The target is an HxlR-type helix-turn-helix domain protein from Pseudomonadota: MDHTIHGRPYEQTEDGPRFRPCAPHGVLARLGDKWTILVLSHLAVASGHRLRFSELKHGIEGITQRMLTLTLRNLERDGLLNRHYFPEVPPRVEYELTDMGASMLPALEGFTSWIRENWPRMEACRQTFDKARE

The starting design is a 76-residue minibinder: SEEDERAIAEGLRDVENFPGTFAELRRRMSAFLRQLARIEARNGGIFSDSELFAILSVISLGVQVRREEEAEAAAQ

Predicted structure:
């Protein structure tokens, strides 16, 4: 297992410990990509969490085929979605959230609820802070 | 822009208060996500805080809709 301080990975340096990038950091960086959040949002609202490549491309204004392909490949590599090939005429390719990918959605719901519940208080705190510095 | 902020707020209210079937609501959510992508593209490819919150809110609504759909099916 990696070195940790209070459950966080670190590496020792001459100036003391420094927290290293780890799997959680890499996941957050990918989820911060605008194309990634758009792909996930469309899959999240789709029946069965599944959409055709063409439906995703249509739903994301300005995305190129190359960028959508790369985005989907990265999500597949992370295990967040599966690619399904259907040998119809013409062939159909669909993408579906995995159980792991779908399990992320309630966590996002919880975070969104927290923002909604706390934003009025946070705004009041910000106004008090700003007024004290006038 | 103020026009964009109003469109985001109105679109979110429309999907959150939509009284139709699950299929109709899913179509509405999908259409709203396309609208948000158009706003983002028009603004140089940057999501505003309002757009990001709207996207998260739509994801949350999707989770809620799926729960309701599953609960309805289980009651059969």
């Amino acid at each position: 297992m990696d070195h940790t301080i209070h459950g966080r990975p670190y590496e020792q340096t001459e100036d003391g410990p420094r927290f290293r990038p780890c799997a959680p950091h890499g996941v957050l960086a990918r989820l911060g990509d605008k194309w990634t959040i758009l792909v996930l949002s469309h899959l999240a609202v789709a029946s069965g969490h599944r959409l055709r490549f063409s439906e995703l491309k249509h739903g994301i204004e300005g995305i190129t085929q190359r960028m959508l392909t790369l985005t989907l490949r990265n999500l597949e590599r992370d295990g967040l979605l599966n690619r399904h090939y259907f040998p119809e005429v013409p062939p159909r390719v669909e993408y579906e959230l995995t159980d792991m990918g779908a399990s992320m959605l309630p966590a996002l719901e919880g975070f969104t609820s927290w923002i909604r519940e706390n934003w009025p208080r946070m705004e009041a705190c910000r106004q008090t802070f700003d007024k004290a510095r006038e | 822009s103020e026009e964009d902020e109003r469109a985001i707020a109105e679109g979110l209210r429309d999907v959150e208060n939509f009284p139709g079937t699950f299929a109709e609501l899913r179509r509405r959510m999908s259409a709203f996500l396309r609208q948000l992508a158009r706003i983002e593209a028009r603004n140089g490819g940057i999501f505003s805080d309002s757009e990001l919150f709207a996207i998260l809110s739509v994801i949350s609504l999707g989770v809620q809709v799926r729960r309701e759909e599953e609960a309805e099916a289980a009651a059969q």

The site is largely helical. Binder helix 2 lies against target S41, H42, V45 and the stretch from H58 to E61, and the following loop meets target K34 and L38. Helix 3 covers target I37 and A44 and a helical face running from L105 to R116.

All structures and effects here are computed predictions, with no experimental confirmation. Each mutant is compared with the template, the best design so far, and its mutations are carried forward only if it improves on that design.

## E40S

Binder E40, on helix 2, forms a salt bridge with target K34. Judged against the template, the E40S mutant's predicted hold is firmer, and it becomes the new template. Serine hydrogen-bonds to the same lysine, and binder F47 gains contact with target I37. A short polar group may satisfy K34 while letting the neighboring loop settle closer.

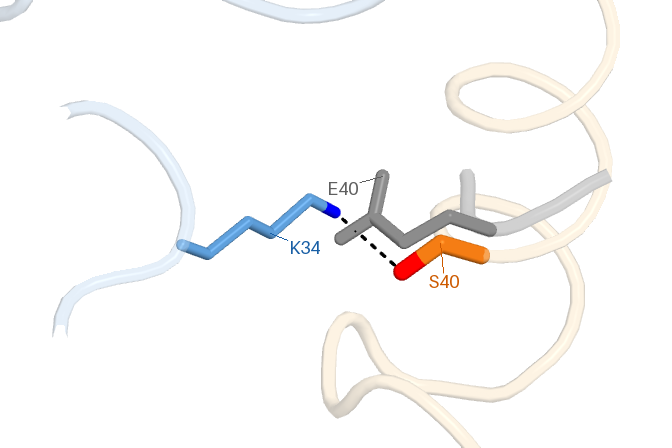
E40S beside target K34, with the old side chain gray, the new one orange and target residues blue. Only one of the repeated predictions is pictured each time, with dashes for its possible hydrogen bonds; a bond that most other predictions lack is treated as absent in the text.

## V63S

Binder V63, on helix 3, rests against target L105 and E109. V63S yields a binder predicted to be looser. Serine hardly reaches either residue, which suggests that valine's nonpolar bulk is useful here.

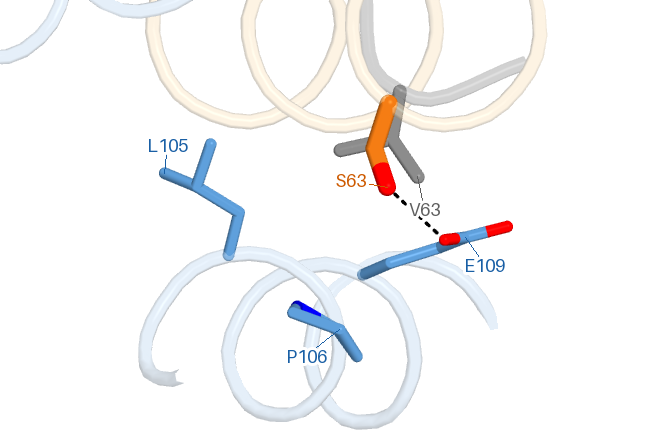
V63S with target L105, P106 and E109.

## L56F

Binder L56, on helix 3, lies against target T112. Mutant L56F is predicted to lower affinity. The ring meets the same threonine and finds no new partner, so leucine's shape probably fits better.

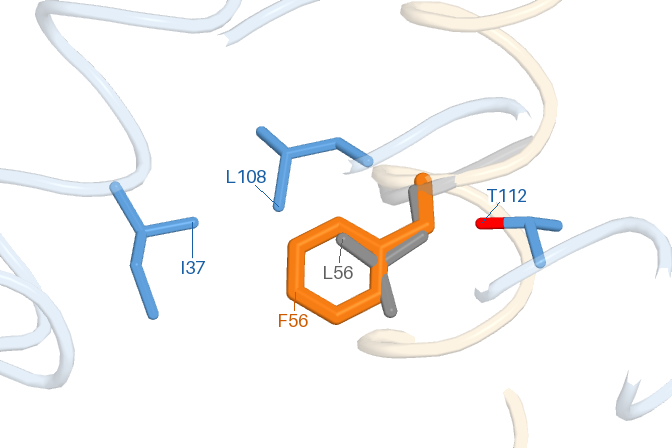
L56F with target I37, L108 and T112.

## R66K

The mutation R66K alters a helix 3 residue that leans on target H49. The computed outcome is essentially no change, and the template keeps arginine. Lysine preserves the contact, so either long, basic side chain seems to serve.

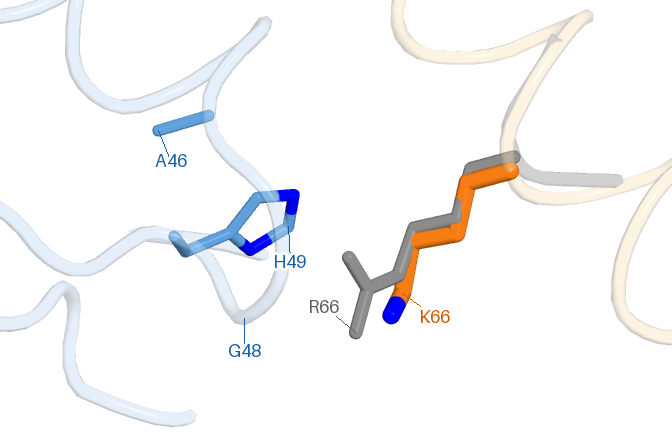
R66K with target A46, G48 and H49.

## Q64V

Binder Q64, on helix 3, only grazes target E109. Relative to the template, the Q64V mutant's modelled grip is looser. Valine is just as peripheral, while a salt bridge between binder R34 and target E61 disappears elsewhere. The local contacts do not explain the result.

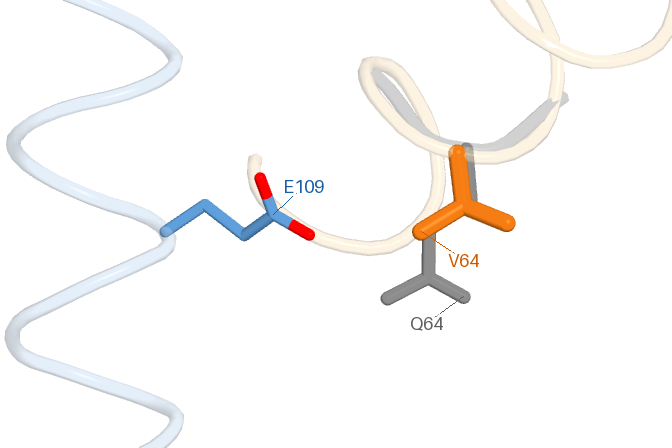
Q64V with target E109.

## A37M

Binder A37, on helix 2, nestles against target L38, I60 and E61. Introducing A37M gives a far weaker predicted binder. The mutant cannot be placed on the target with confidence, plausibly because methionine overfills a space suited to a methyl group.

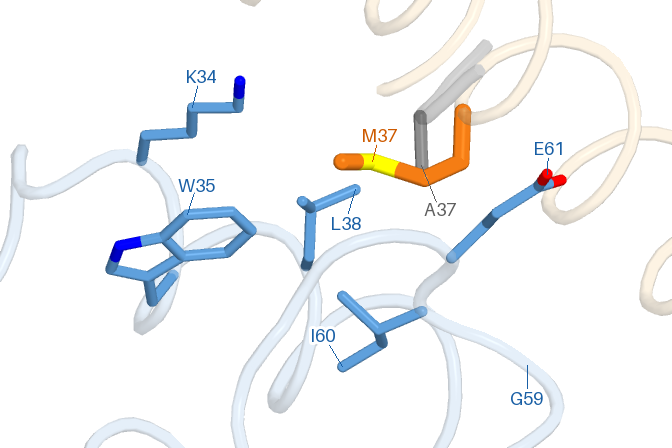
A37M with target K34, W35, L38 and G59 to E61.

## F53R

Binder F53, on helix 3, covers target T112, I115 and R116. Mutant F53R is predicted to lower affinity sharply. No reliable bound arrangement emerges. Arginine presumably sacrifices the aromatic packing and brings a like charge close to target R116.

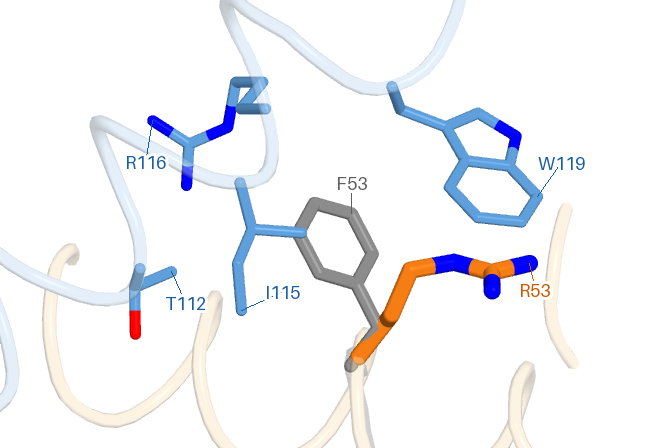
F53R with target T112, I115, R116 and W119.

## L33Y and R38L

Two mutations are made in helix 2: L33Y, where leucine touches target S41, H42 and V45, and R38L, where arginine touches target E61. The expected outcome for binding is a steep decline.

Both positions keep their partners, and binder L56 gains target L108. However, binder A37 loses target I60, and binder I59 loses target S41 and A44. Tyrosine may wedge the surfaces apart, and leucine removes a positive charge beside a glutamate, but the two effects cannot be separated.

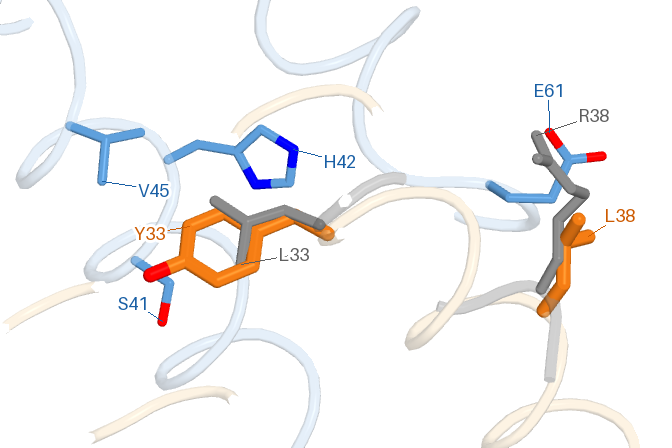
L33Y and R38L with target S41, H42, V45 and E61.

## R26H and R66N

Binder R26, on helix 2, lies along target V45 to S47 and hydrogen-bonds to the V45 backbone, while binder R66 touches target H49. With R26H and R66N together, the predicted hold is looser than the template's.

Histidine bonds to the backbone of target V45 and S47 but packs only against S47. Asparagine keeps target H49 and bonds to the backbone of A44, A46 and G48, and binder E69 gains a bond to target S47. These added hydrogen bonds may not repay the lost packing, since polar groups must shed water to form them.

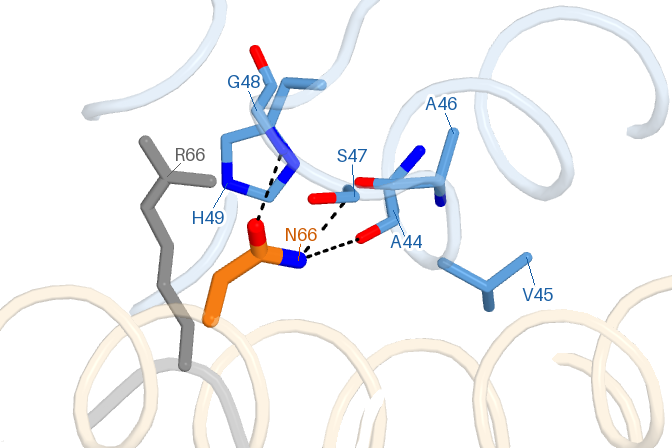
R66N with target A44 to H49.

## F47L

Binder F47, in the loop between helices 2 and 3, contacts target K34, I37 and L38. F47L, applied to the template, yields a tighter predicted binder and is carried forward. Leucine retains only K34, while target L38 gains binder I55 and loses binder A37. The smaller residue may let helix 3 seat better.

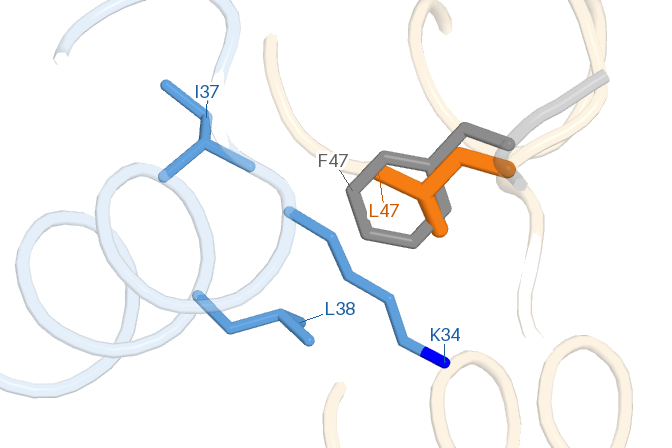
F47L with target K34, I37 and L38.

## I55M and G62E

On helix 3, binder I55 sits against target I37 and L38, and binder G62 skims target A44 and V45. The mutant combining I55M and G62E is computed to be strongly affinity-lowering. Its placement on the target is uncertain. Losing isoleucine's branched shape or crowding a charge into glycine's space could each be responsible.

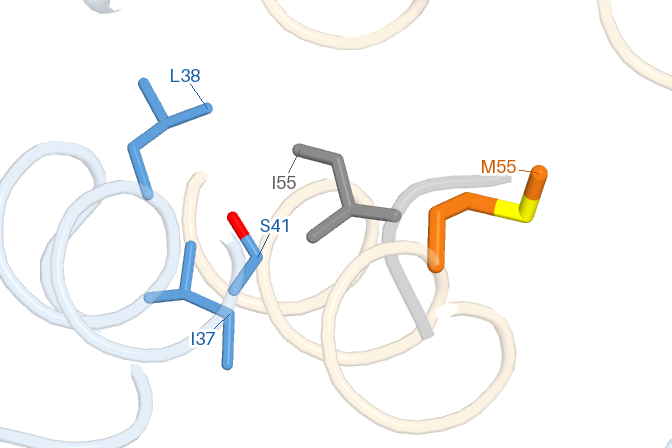
I55M, laid onto the template's pose, with target I37, L38 and S41.

## I55T

The mutation I55T alone shortens the binder side chain facing target I37 and L38. The predicted outcome is a decline in binding. Threonine only brushes those residues and target S41. It keeps isoleucine's branching but apparently lacks the nonpolar reach.

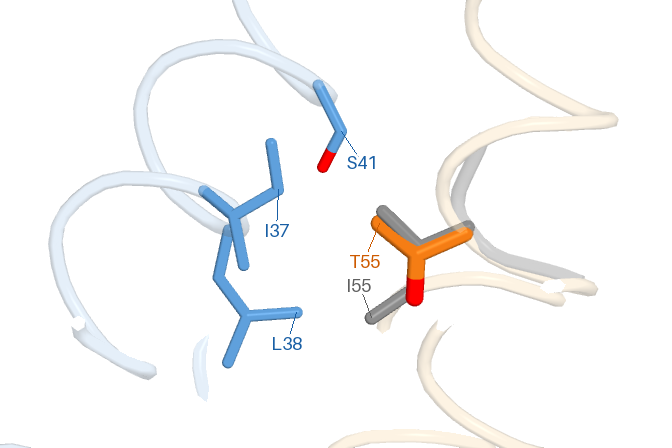
I55T with target I37, L38 and S41.

## A37H

Binder A37 now touches target I60 and E61. Judged against the template, the A37H mutant's modelled hold is far looser. Histidine keeps both partners, adds target W35 and L38, and bonds to the E61 backbone. Meanwhile, binder R34 loses its bond to the target H58 backbone, and binder I55 loses target L38. The ring seems to win its contacts by displacing other parts of the interface.

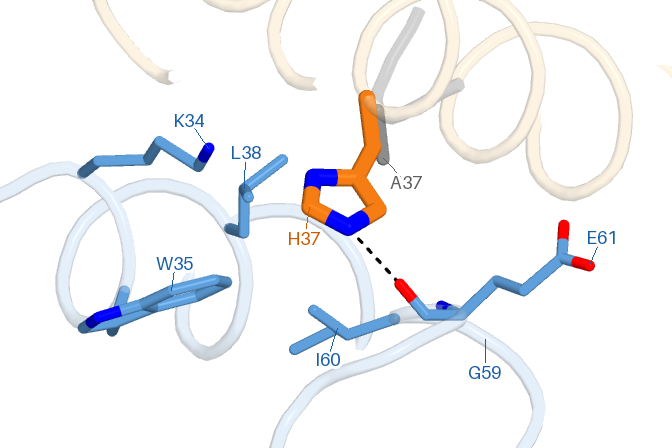
A37H with target K34, W35, L38 and G59 to E61.

## I55S

I55S puts serine in place of the binder isoleucine lying on target I37 and L38. It yields a much looser binder in the prediction. Serine scarcely meets these residues or target S41. New contacts form from binder L52, I59 and R66 to target I37, L108 and A46, respectively, but apparently cannot compensate. The larger loss than with threonine fits a need for nonpolar bulk.

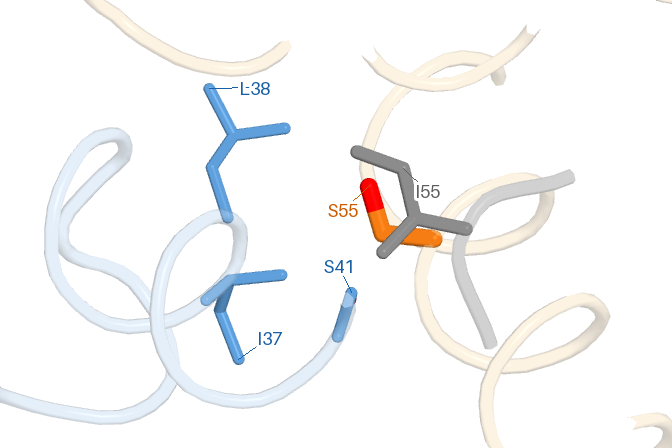
I55S with target I37, L38 and S41.

## A37I

A37I places a branched hydrocarbon where the binder's alanine meets target I60 and E61. The mutant is predicted to lose much of its affinity, and no dependable pose is found. With methionine, histidine and isoleucine all strongly disfavored, size is the likely constraint.

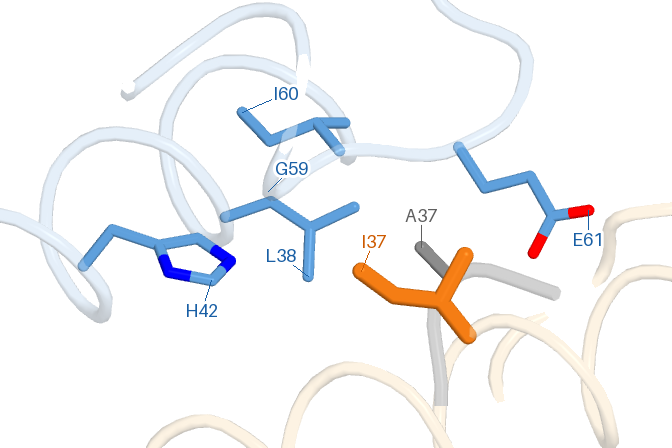
A37I with target L38, H42 and G59 to E61.

## L25K and V58T

Two mutations are made: L25K on helix 2, where leucine has no steady target contact, and V58T on helix 3, where valine grazes target V45. The computed outcome is improved binding, and both enter the template.

Neither new residue engages the target more than its predecessor. Binder A37 regains target L38, and binder R26 loses its bond to the target V45 backbone. A shift in the binder's helices is possible, but the contacts give no clear explanation, and neither mutation can be credited alone.

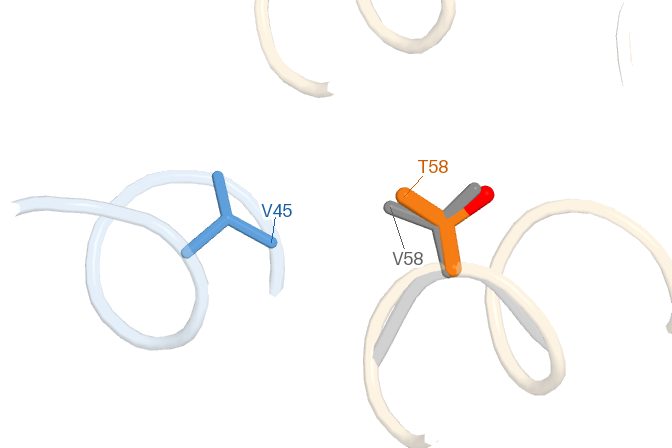
V58T with target V45.

## R26Q and V63H

Binder R26 lies along target V45 to S47, and binder V63 against target L105 and E109. Compared with the template, the mutant carrying R26Q and V63H has a looser predicted hold. Glutamine keeps only S47, and histidine trades E109 for target P106. Binder I59 gains target L108, while binder I55 loses target L38. Poorer packing at either mutated position could account for the decline.

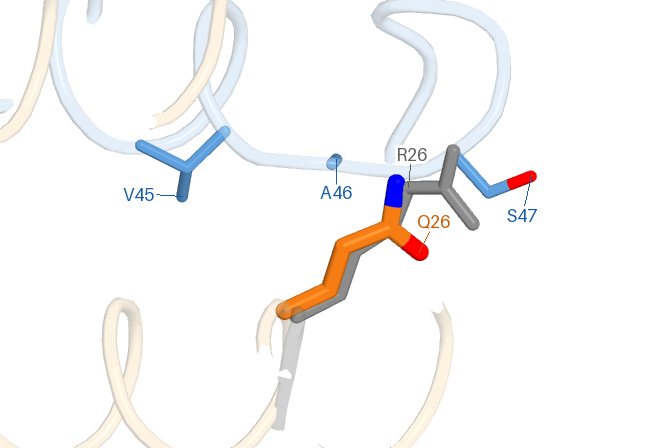
R26Q with target V45, A46 and S47.

## S30N and F53E

Binder S30, on helix 2, lightly touches target H42 and V45, while binder F53 covers target T112, I115 and R116. Applied together, S30N and F53E yield a far looser predicted binder, with no trustworthy pose. Although glutamate could in principle pair with R116, the result echoes F53R and points to loss of the ring. S30N may also contribute.

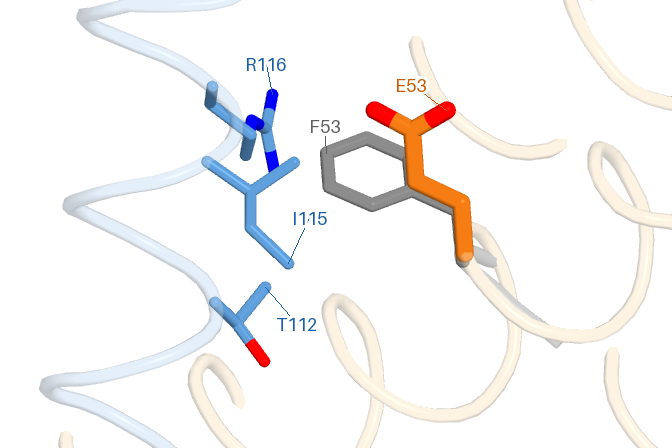
F53E with target T112, I115 and R116.

## What the target asks of a binder

The best design carries L25K, E40S, F47L and V58T, and is predicted to bind far better than the start, with a confidently modelled interface: SEEDERAIAEGLRDVENFPGTFAEKRRRMSAFLRQLARISARNGGILSDSELFAILSTISLGVQVRREEEAEAAAQ

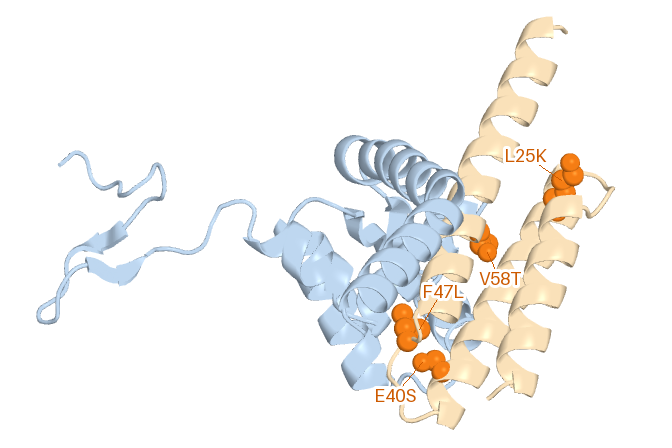
The final complex, with the target pale blue, the binder pale orange and side chains that differ from the start as orange spheres.

The predictions favor a well-fitted nonpolar face on binder helix 3: phenylalanine at 53 against target T112, I115 and R116, isoleucine at 55 against I37 and L38, leucine at 56 against T112, and valine at 63 against L105 and E109. Near target K34 they prefer the smaller residues tried, serine at binder position 40 and leucine at 47. Binder position 37 does best as alanine, and 66 accepts arginine or lysine. Support for keeping binder R26, L33 and R38, and for adopting K25 and T58, comes only from paired mutations.

The predictions disfavor bulk at binder position 37, charge in place of the ring at 53, and small polar residues at 55 or 63. Extra contacts at one position appear to be a poor trade when they disturb the packing elsewhere.